# Substitutions in a minibinder against D,D-heptose 1,7-bisphosphate phosphatase

Our target was D,D-heptose 1,7-bisphosphate phosphatase from Alphaproteobacteria.

Target sequence: MSKVSKSPSVFLDRDGVLNKDIGYVHKPSQINWIPGAKEAVALLKNQGYLVFVVTNQSGIARGLYTEDEVEYLHAWMNTELLKSGGSSIDDFRYSPYHPAFENETYANFKNWRKPAPGMILDIIEKWPVDNLKSFLIGDRQSDIKAAEAANITGFLFNGGDLLTFVEAILASR

Starting binder: RRIRFSGRFYRAEFEEGPPRGGAPRDAKVRLRSKSPRILRFLADFFRDFVKKNRYLAPFDLKLP

This is the structural model for those sequences.
Amino acid sequence: MSKVSKSPSVFLDRDGVLNKDIGYVHKPSQINWIPGAKEAVALLKNQGYLVFVVTNQSGIARGLYTEDEVEYLHAWMNTELLKSGGSSIDDFRYSPYHPAFENETYANFKNWRKPAPGMILDIIEKWPVDNLKSFLIGDRQSDIKAAEAANITGFLFNGGDLLTFVEAILASR
Amino acid sequence: RRIRFSGRFYRAEFEEGPPRGGAPRDAKVRLRSKSPRILRFLADFFRDFVKKNRYLAPFDLKLP
């Protein structure tokens, strides 16, 4: 316990935070990066943060796209981050569940869908996260509620440049 | 400098050596993935990425 150093960590929503939310984004061709998003990830990594993505992807339960497509997209997004700033996201979680499409395949991910904290808690279990020095950025109240349920601070991003937003958070801490 | 690249179904680490015109010298890349599609994509990406970021001066001296 005393030999494991915990790290400040950031939990990012994907749609509306990293990329523009045009609905059911699941392919690289559909990614339009939010201004400053790549730079914000690089800044956080350069400041010693672990950086994670936690995203609701109910399109999977709706049958609009697959888990493999989402996982491929996340790998591709990480290669784009690496190319642009030499940094990348440390891990991703997505919730394939939607209550309107309850089926046995995805029922186990009910508690992963924000505002439930399951994705955040799974990361905290598997990574050395320092909750007190950690925060979440999301564009919806469900993101903030998921953060609160996981005992981390949430910040609501209202659009604009993500780098400027992250710089303001870091300056306040 | 260590570059860590990970996701749920893959992990790669590589160390960038001291810059000699920006190219990594001591890069180590190990890929693990449960998805053949993702593994093939990442293998192709890292092969090209490592190659393009090499400083060519030491290797130009070895070319005929």
């Amino acid at each position: 316990m005393s030999k494991v150093s915990k790290s400040p960590s950031v939990f990012l929503d994907r749609d509306g935070v990293l990329n523009k939310d045009i609905g059911y984004v699941h392919k690289p061709s559909q990614i339009n990066w939010i201004p400053g998003a790549k730079e914000a990830v690089a800044l956080l990594k350069n400041q010693g943060y672990l950086v994670f993505v936690v995203t609701n992807q109910s399109g999977i339960a709706r049958g609009l796209y697959t888990e493999d497509e989402v996982e491929y997209l996340h790998a591709w997004m990480n290669t784009e981050l690496l190319k642009s700033g030499g940094s990348s996201i440390d891990d991703f979680r997505y919730s394939p569940y939607h209550p309107a499409f309850e089926n046995e395949t995805y029922a186990n991910f009910k508690n992963w869908r924000k505002p439930a904290p399951g994705m955040i808690l799974d990361i905290i279990e598997k990574w050395p996260v320092d909750n007190l020095k950690s925060f979440l950025i999301g564009d919806r109240q469900s993101d903030i509620k998921a953060a609160e349920a996981a005992n981390i601070t949430g910040f609501l991003f209202n659009g604009g440049d993500l780098l400027t937003f992250v710089e303001a958070i870091l300056a306040s801490r | 400098r260590r570059i860590r690249f990970s996701g749920r179904f893959y992990r790669a680490e590589f160390e960038e050596g001291p810059p000699r015109g920006g190219a990594p010298r001591d890069a180590k890349v190990r890929l693990r993935s449960k998805s053949p599609r993702i593994l093939r994509f990442l293998a192709d990406f890292f092969r090209d990425f490592v190659k393009k970021n090499r400083y060519l001066a030491p290797f130009d001296l070895k070319l005929p």

Every structure and binding effect I describe came from computational prediction rather than a laboratory test.

## F9D, F14K and R37T

We began with three substitutions in the binder. Phe9 had rested against target Glu71, Phe14 had no steady contact, and Arg37 had paired with target Asp68 and leaned on Tyr72.

The binder with F9D, F14K and R37T was a far weaker predicted hit than the start, our current lead. No reliable pose emerged. Adding an acid and removing a base near acidic target residues may both have hurt.

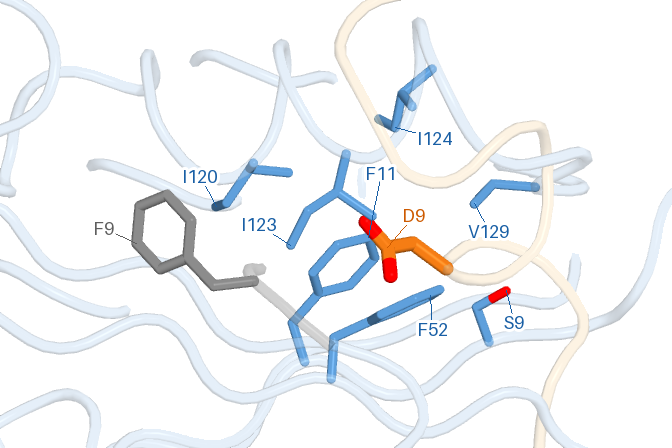
F9D overlaid on the earlier pose (old side chain gray, new orange), with target residues including Ser9, Phe11 and Phe52 in blue. Dashes in these pictures mark polar contacts in a single prediction; some don't hold up in repeat predictions, and the text doesn't count them.

## R1V, F14K and F49Y

Here F14K accompanied changes to binder Arg1, hydrogen-bonded to the target's Gly86 backbone, and binder Phe49, which touched target Leu82.

Together, R1V, F14K and F49Y weakened predicted binding. The model could not place this variant confidently, and I could not single out a cause.

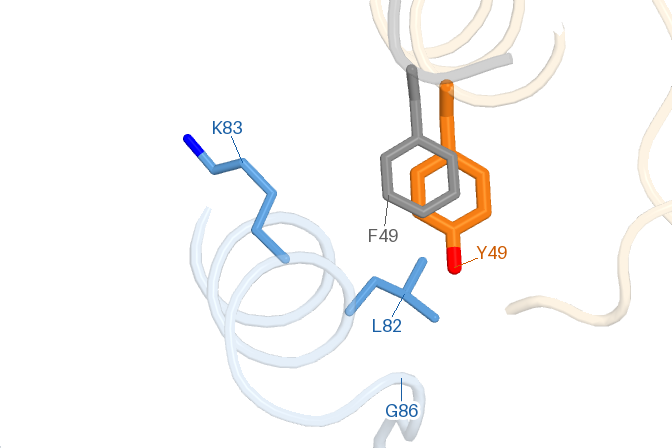
F49Y with target Leu82, Lys83 and Gly86.

## R8K

Binder Arg8, in a loop, had a backbone hydrogen bond to target Asp91.

R8K seemed to leave predicted affinity about intact. Lysine kept that bond and the positive charge, which probably explained the tolerance. We kept arginine.

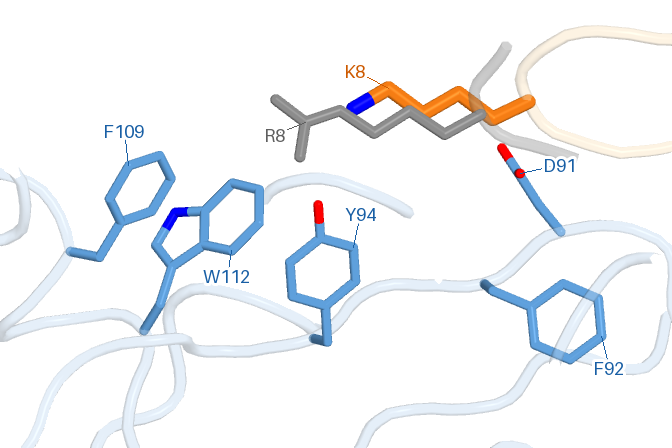
R8K with target Asp91, Phe92 and Tyr94.

## R37E

This step reversed the charge of the binder's helical Arg37, the salt-bridge partner of target Asp68.

In the prediction, R37E made the design bind much worse, leaving no trustworthy pose. An attraction had likely become a repulsion.

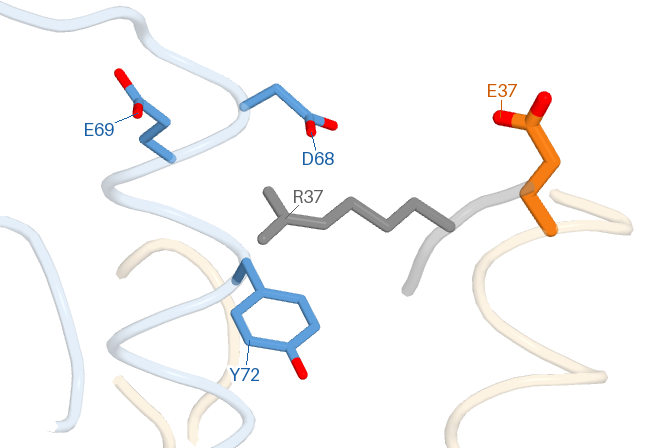
R37E overlaid on the earlier pose, with target Asp68, Glu69 and Tyr72.

## F9N

Back in the binder's loop, Phe9 had touched only target Glu71.

All told, the F9N variant was predicted to bind far more strongly, and it became the current lead. Asparagine hydrogen-bonded to Glu71, while binder Arg8 gained a salt bridge to target Glu67 and packing against Tyr94 and Phe109. Binder Ser6 and Arg8 gave up bonds to target Asn78, Asp90 and Asp91, so the benefit may have come from the whole loop resettling.

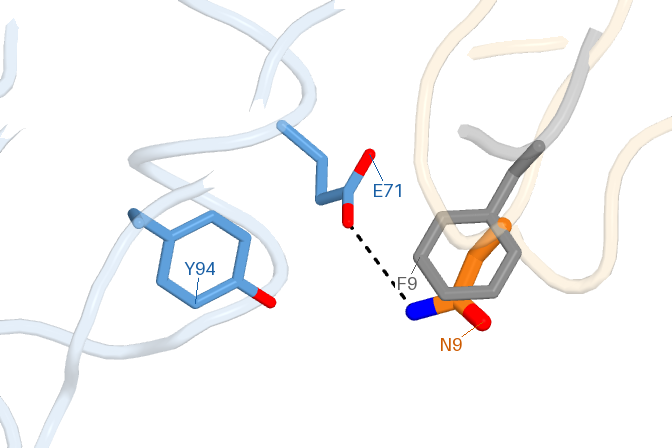
F9N with target Glu71 and Tyr94.

## A23L

Ala23 sat in a binder loop with no lasting target contact.

The binder with A23L was a weaker predicted hit than the current lead. Leucine made no steady contact either, and binder Tyr10 lost its packing on target Glu71. The contacts did not explain this indirect effect.

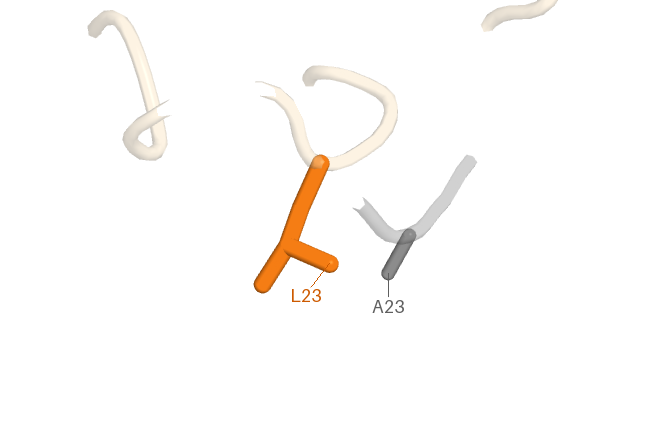
A23L, with no target residue close enough to draw.

## F5T, R8Y and F45N

Binder Phe5 had covered target Asn78, Thr79, Leu82 and Ser88. Binder Arg8 had engaged target Glu67, Glu71, Tyr94 and Phe109, and binder Phe45 had lain against target Thr79, Leu82 and Lys83.

F5T, R8Y and F45N sharply weakened predicted binding, and the pose became uncertain. Losing two packing rings and a salt bridge at once was probably too much.

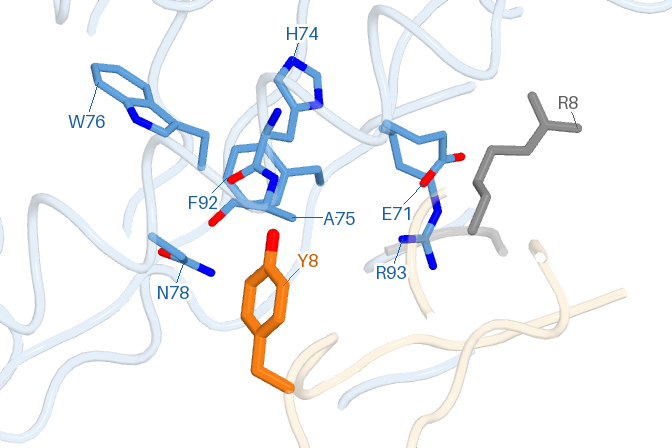
R8Y overlaid on the earlier pose, with target Glu71, His74 and Phe92.

## F5N

Next, Phe5 on the binder's first strand changed alone, at its patch around target Asn78 and Leu82.

F5N seemed to diminish predicted affinity greatly, with no dependable pose. A small polar amide presumably could not replace the ring's broad nonpolar surface.

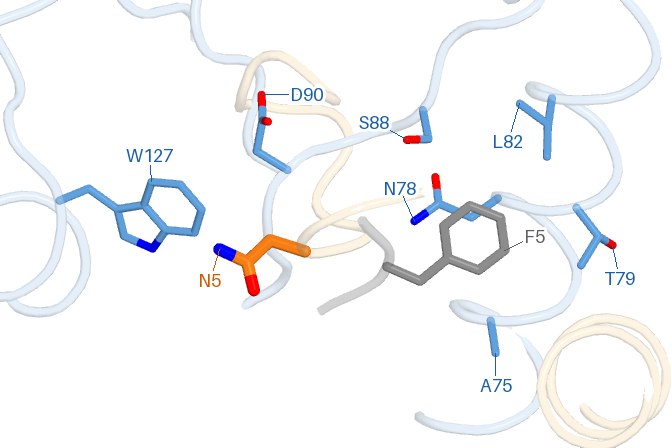
F5N overlaid on the earlier pose, with target Asn78, Thr79, Leu82 and Ser88.

## R1Q, I3V and F45Y

Binder Arg1 had bonded to target Gly86, while binder Ile3 and Phe45 both touched target Leu82, the latter also reaching Thr79 and Lys83.

R1Q, I3V and F45Y made the design bind worse in the model. Val3 and Tyr45 kept those packing partners, but Gln1 lost its bond and binder Phe49 left target Leu82. Either loss could have contributed.

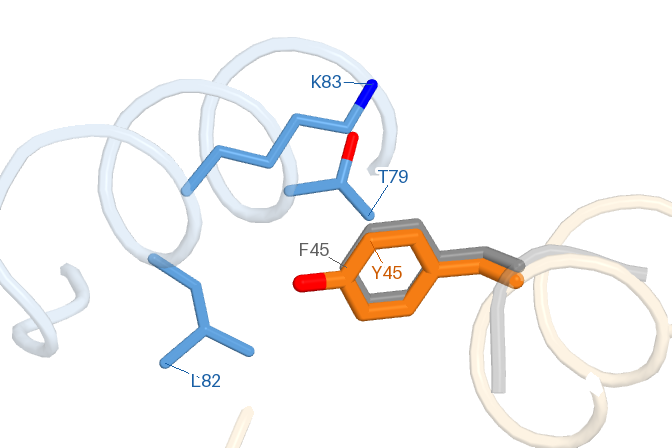
F45Y with target Thr79, Leu82 and Lys83.

## Y10F, F45W and K52E

Tyr10, on the binder's second strand, had touched target Glu71 and Ala75, hydrogen-bonding to the latter's backbone. Binder Phe45 had covered target Thr79, Leu82 and Lys83, and binder Lys52 had no steady partner.

Overall, the Y10F, F45W and K52E variant was predicted to bind more strongly and became the current lead. Phe10 additionally reached target His74 and Phe92, Trp45 kept the same partners, and Glu52 stayed free. Binder Ser6 formed backbone bonds with target Asp90 and Phe92, although binder Phe5 left target Thr79 and Phe49 left Leu82. Closer strand pairing may have helped, but no single substitution could take the credit.

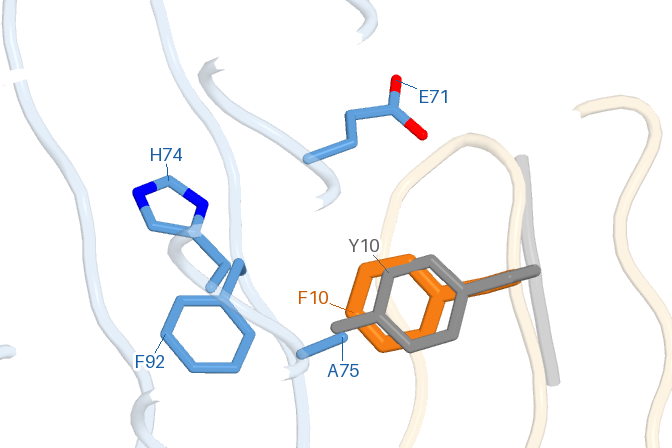
Y10F with target Glu71, His74, Ala75 and Phe92.

## P64Q

Pro64, the binder's last residue, had no stable contact with the target.

The binder with P64Q was a stronger predicted hit, and we carried it forward as the current lead. Glutamine made no stable contact either, so the interface offered no explanation.

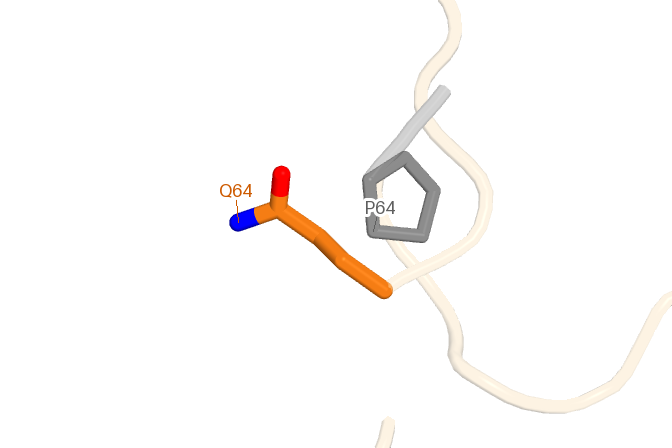
P64Q, with no target residue close enough to draw.

## F5M

By now binder Phe5 rested on target Asn78 and Asp90.

F5M weakened predicted binding. Methionine touched target Asn78 and Leu82, while binder Ser6 lost its bond to target Asp91 and binder Phe10 left target Phe92. A broad, rigid ring perhaps positioned this strand better than a flexible chain.

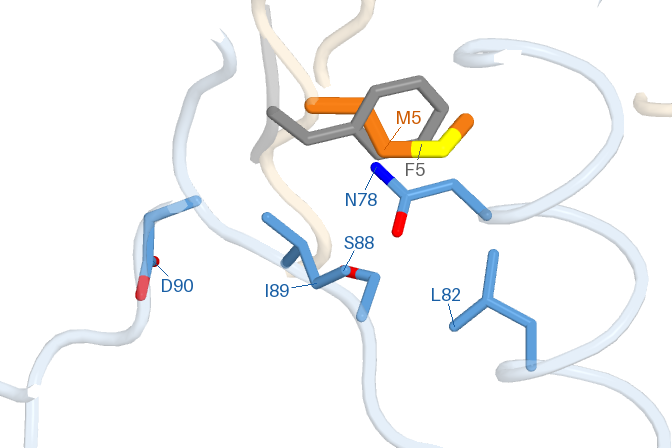
F5M with target Asn78, Leu82 and Asp90.

## S6N

Binder Ser6 had paired backbone to backbone with target Asp90 and Phe92, and hydrogen-bonded to Asp91.

S6N seemed to diminish predicted affinity. Of those bonds, only the one to Asp90 survived. Binder Phe5 shifted toward target Leu82 and Ser88, and binder Phe10 left target Phe92. The larger side chain probably disturbed the pairing.

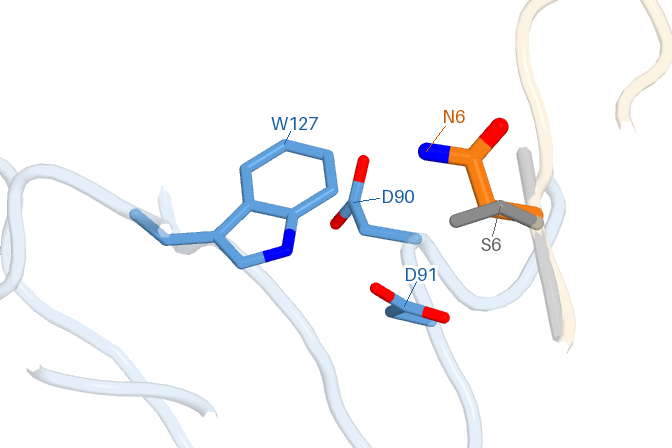
S6N with target Asp90, Asp91 and Trp127.

## S6D

This step put an acid at binder Ser6, the hydrogen-bond partner of target Asp91.

S6D made the design bind far worse in the prediction. Both backbone bonds remained, but aspartate pressed against target Asp91 and Trp127, and the binder's Arg1 and Phe10 lost contacts with target Gly86 and Phe92, respectively. Repulsion from Asp91 likely added to the cost of extra bulk.

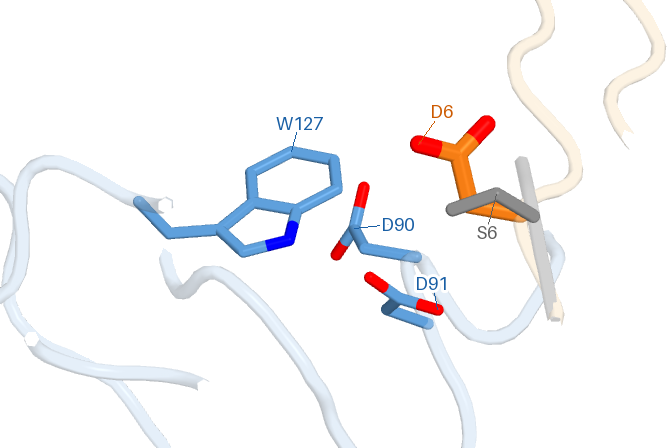
S6D with target Asp90, Asp91 and Trp127.

## I3F

Ile3, on the binder's first strand, had nestled against target Leu82.

On balance, the I3F variant was predicted to bind more weakly. The ring still touched Leu82, but binder Arg1 lost target Gly86 and binder Phe5 lost target Asp90. The added bulk may have nudged the strand aside.

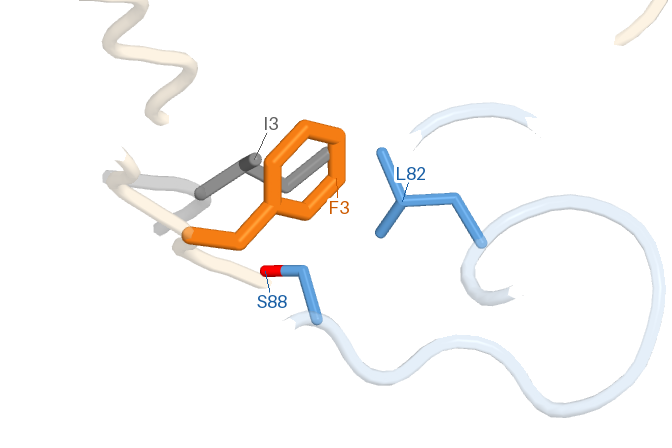
I3F with target Leu82 and Ser88.

## N9F

Binder Asn9 had packed against target Glu71 and made a backbone hydrogen bond to it.

The binder with N9F was a predicted hit comparable to the current lead, so asparagine stayed. Phenylalanine kept both interactions and also touched target Glu67 and Asp68. Asparagine's earlier advantage apparently depended on the rest of the binder.

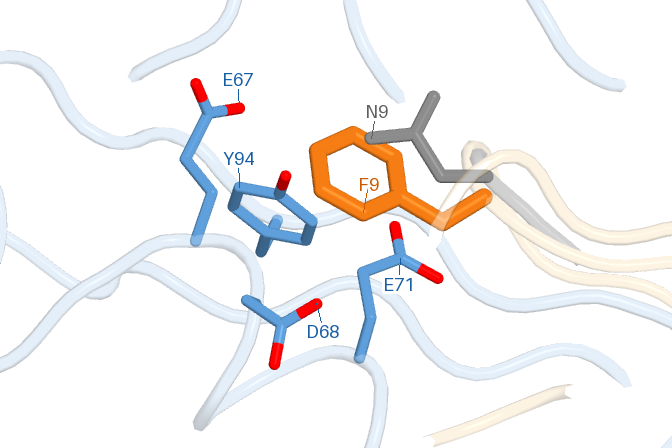
N9F with target Glu67, Asp68, Glu71 and Tyr94.

## R4H

Binder Arg4 had only grazed target Ser88 and Asp90.

R4H left predicted binding essentially unchanged and was not adopted. Histidine brushed the same residues and target Trp127, suggesting that this side chain contributed little.

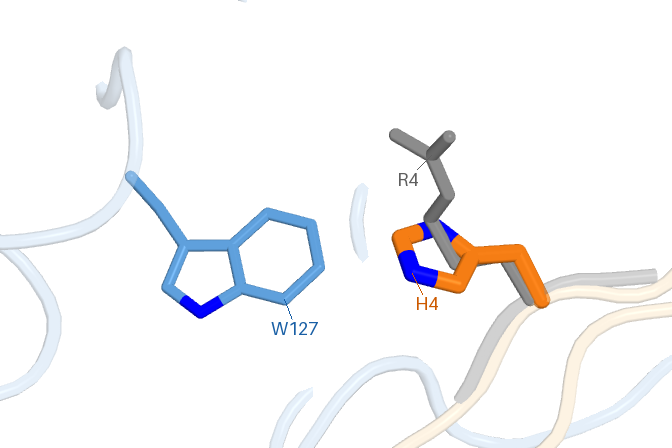
R4H with target Trp127.

## S6V

Valine then replaced binder Ser6, with its bonds to target Asp90, Asp91 and Phe92.

S6V seemed to diminish predicted affinity severely. Valine merely leaned on Asp91, all three bonds vanished, and binder Arg1, Phe5 and Phe10 each lost a contact. A branched, nonpolar side chain apparently fitted this tight, polar site poorly.

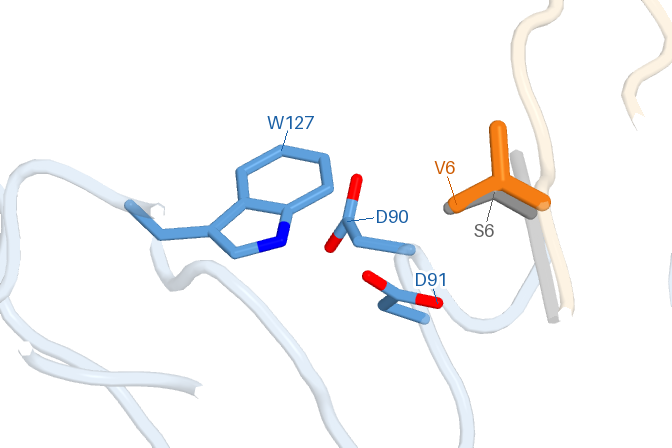
S6V with target Asp90, Asp91 and Trp127.

## What the target wanted

The best design carried F9N, Y10F, F45W, K52E and P64Q. It was predicted to bind far better than the start, with a confidently modelled interface.

Final binder: RRIRFSGRNFRAEFEEGPPRGGAPRDAKVRLRSKSPRILRFLADWFRDFVKENRYLAPFDLKLQ

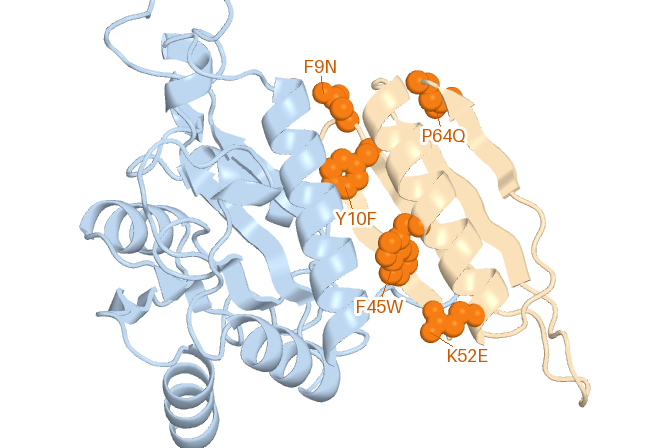
The final complex, with the target pale blue, the binder pale orange and substituted side chains as orange spheres.

The predictions favored a binder strand paired with target Asp90 and Phe92. Small, polar serine at binder position 6 beat all three replacements, and phenylalanine at 5 and isoleucine at 3 beat those tried there.

They also favored aromatic packing on the target's helix, with binder Phe10 against His74 and Ala75, Phe41 against Tyr72 and Trp76, and Trp45 against Thr79, Leu82 and Lys83. None of these three was tested alone.

Near the target's acidic Glu67, Asp68 and Glu71, the favored design kept binder Arg8 and Arg37, although only Arg8 retained a salt bridge. Binder positions 4 and 9 ultimately tolerated alternatives. Above all, the predictions argued against acids at binder positions 6 and 37, valine at 6, and a small polar residue at 5.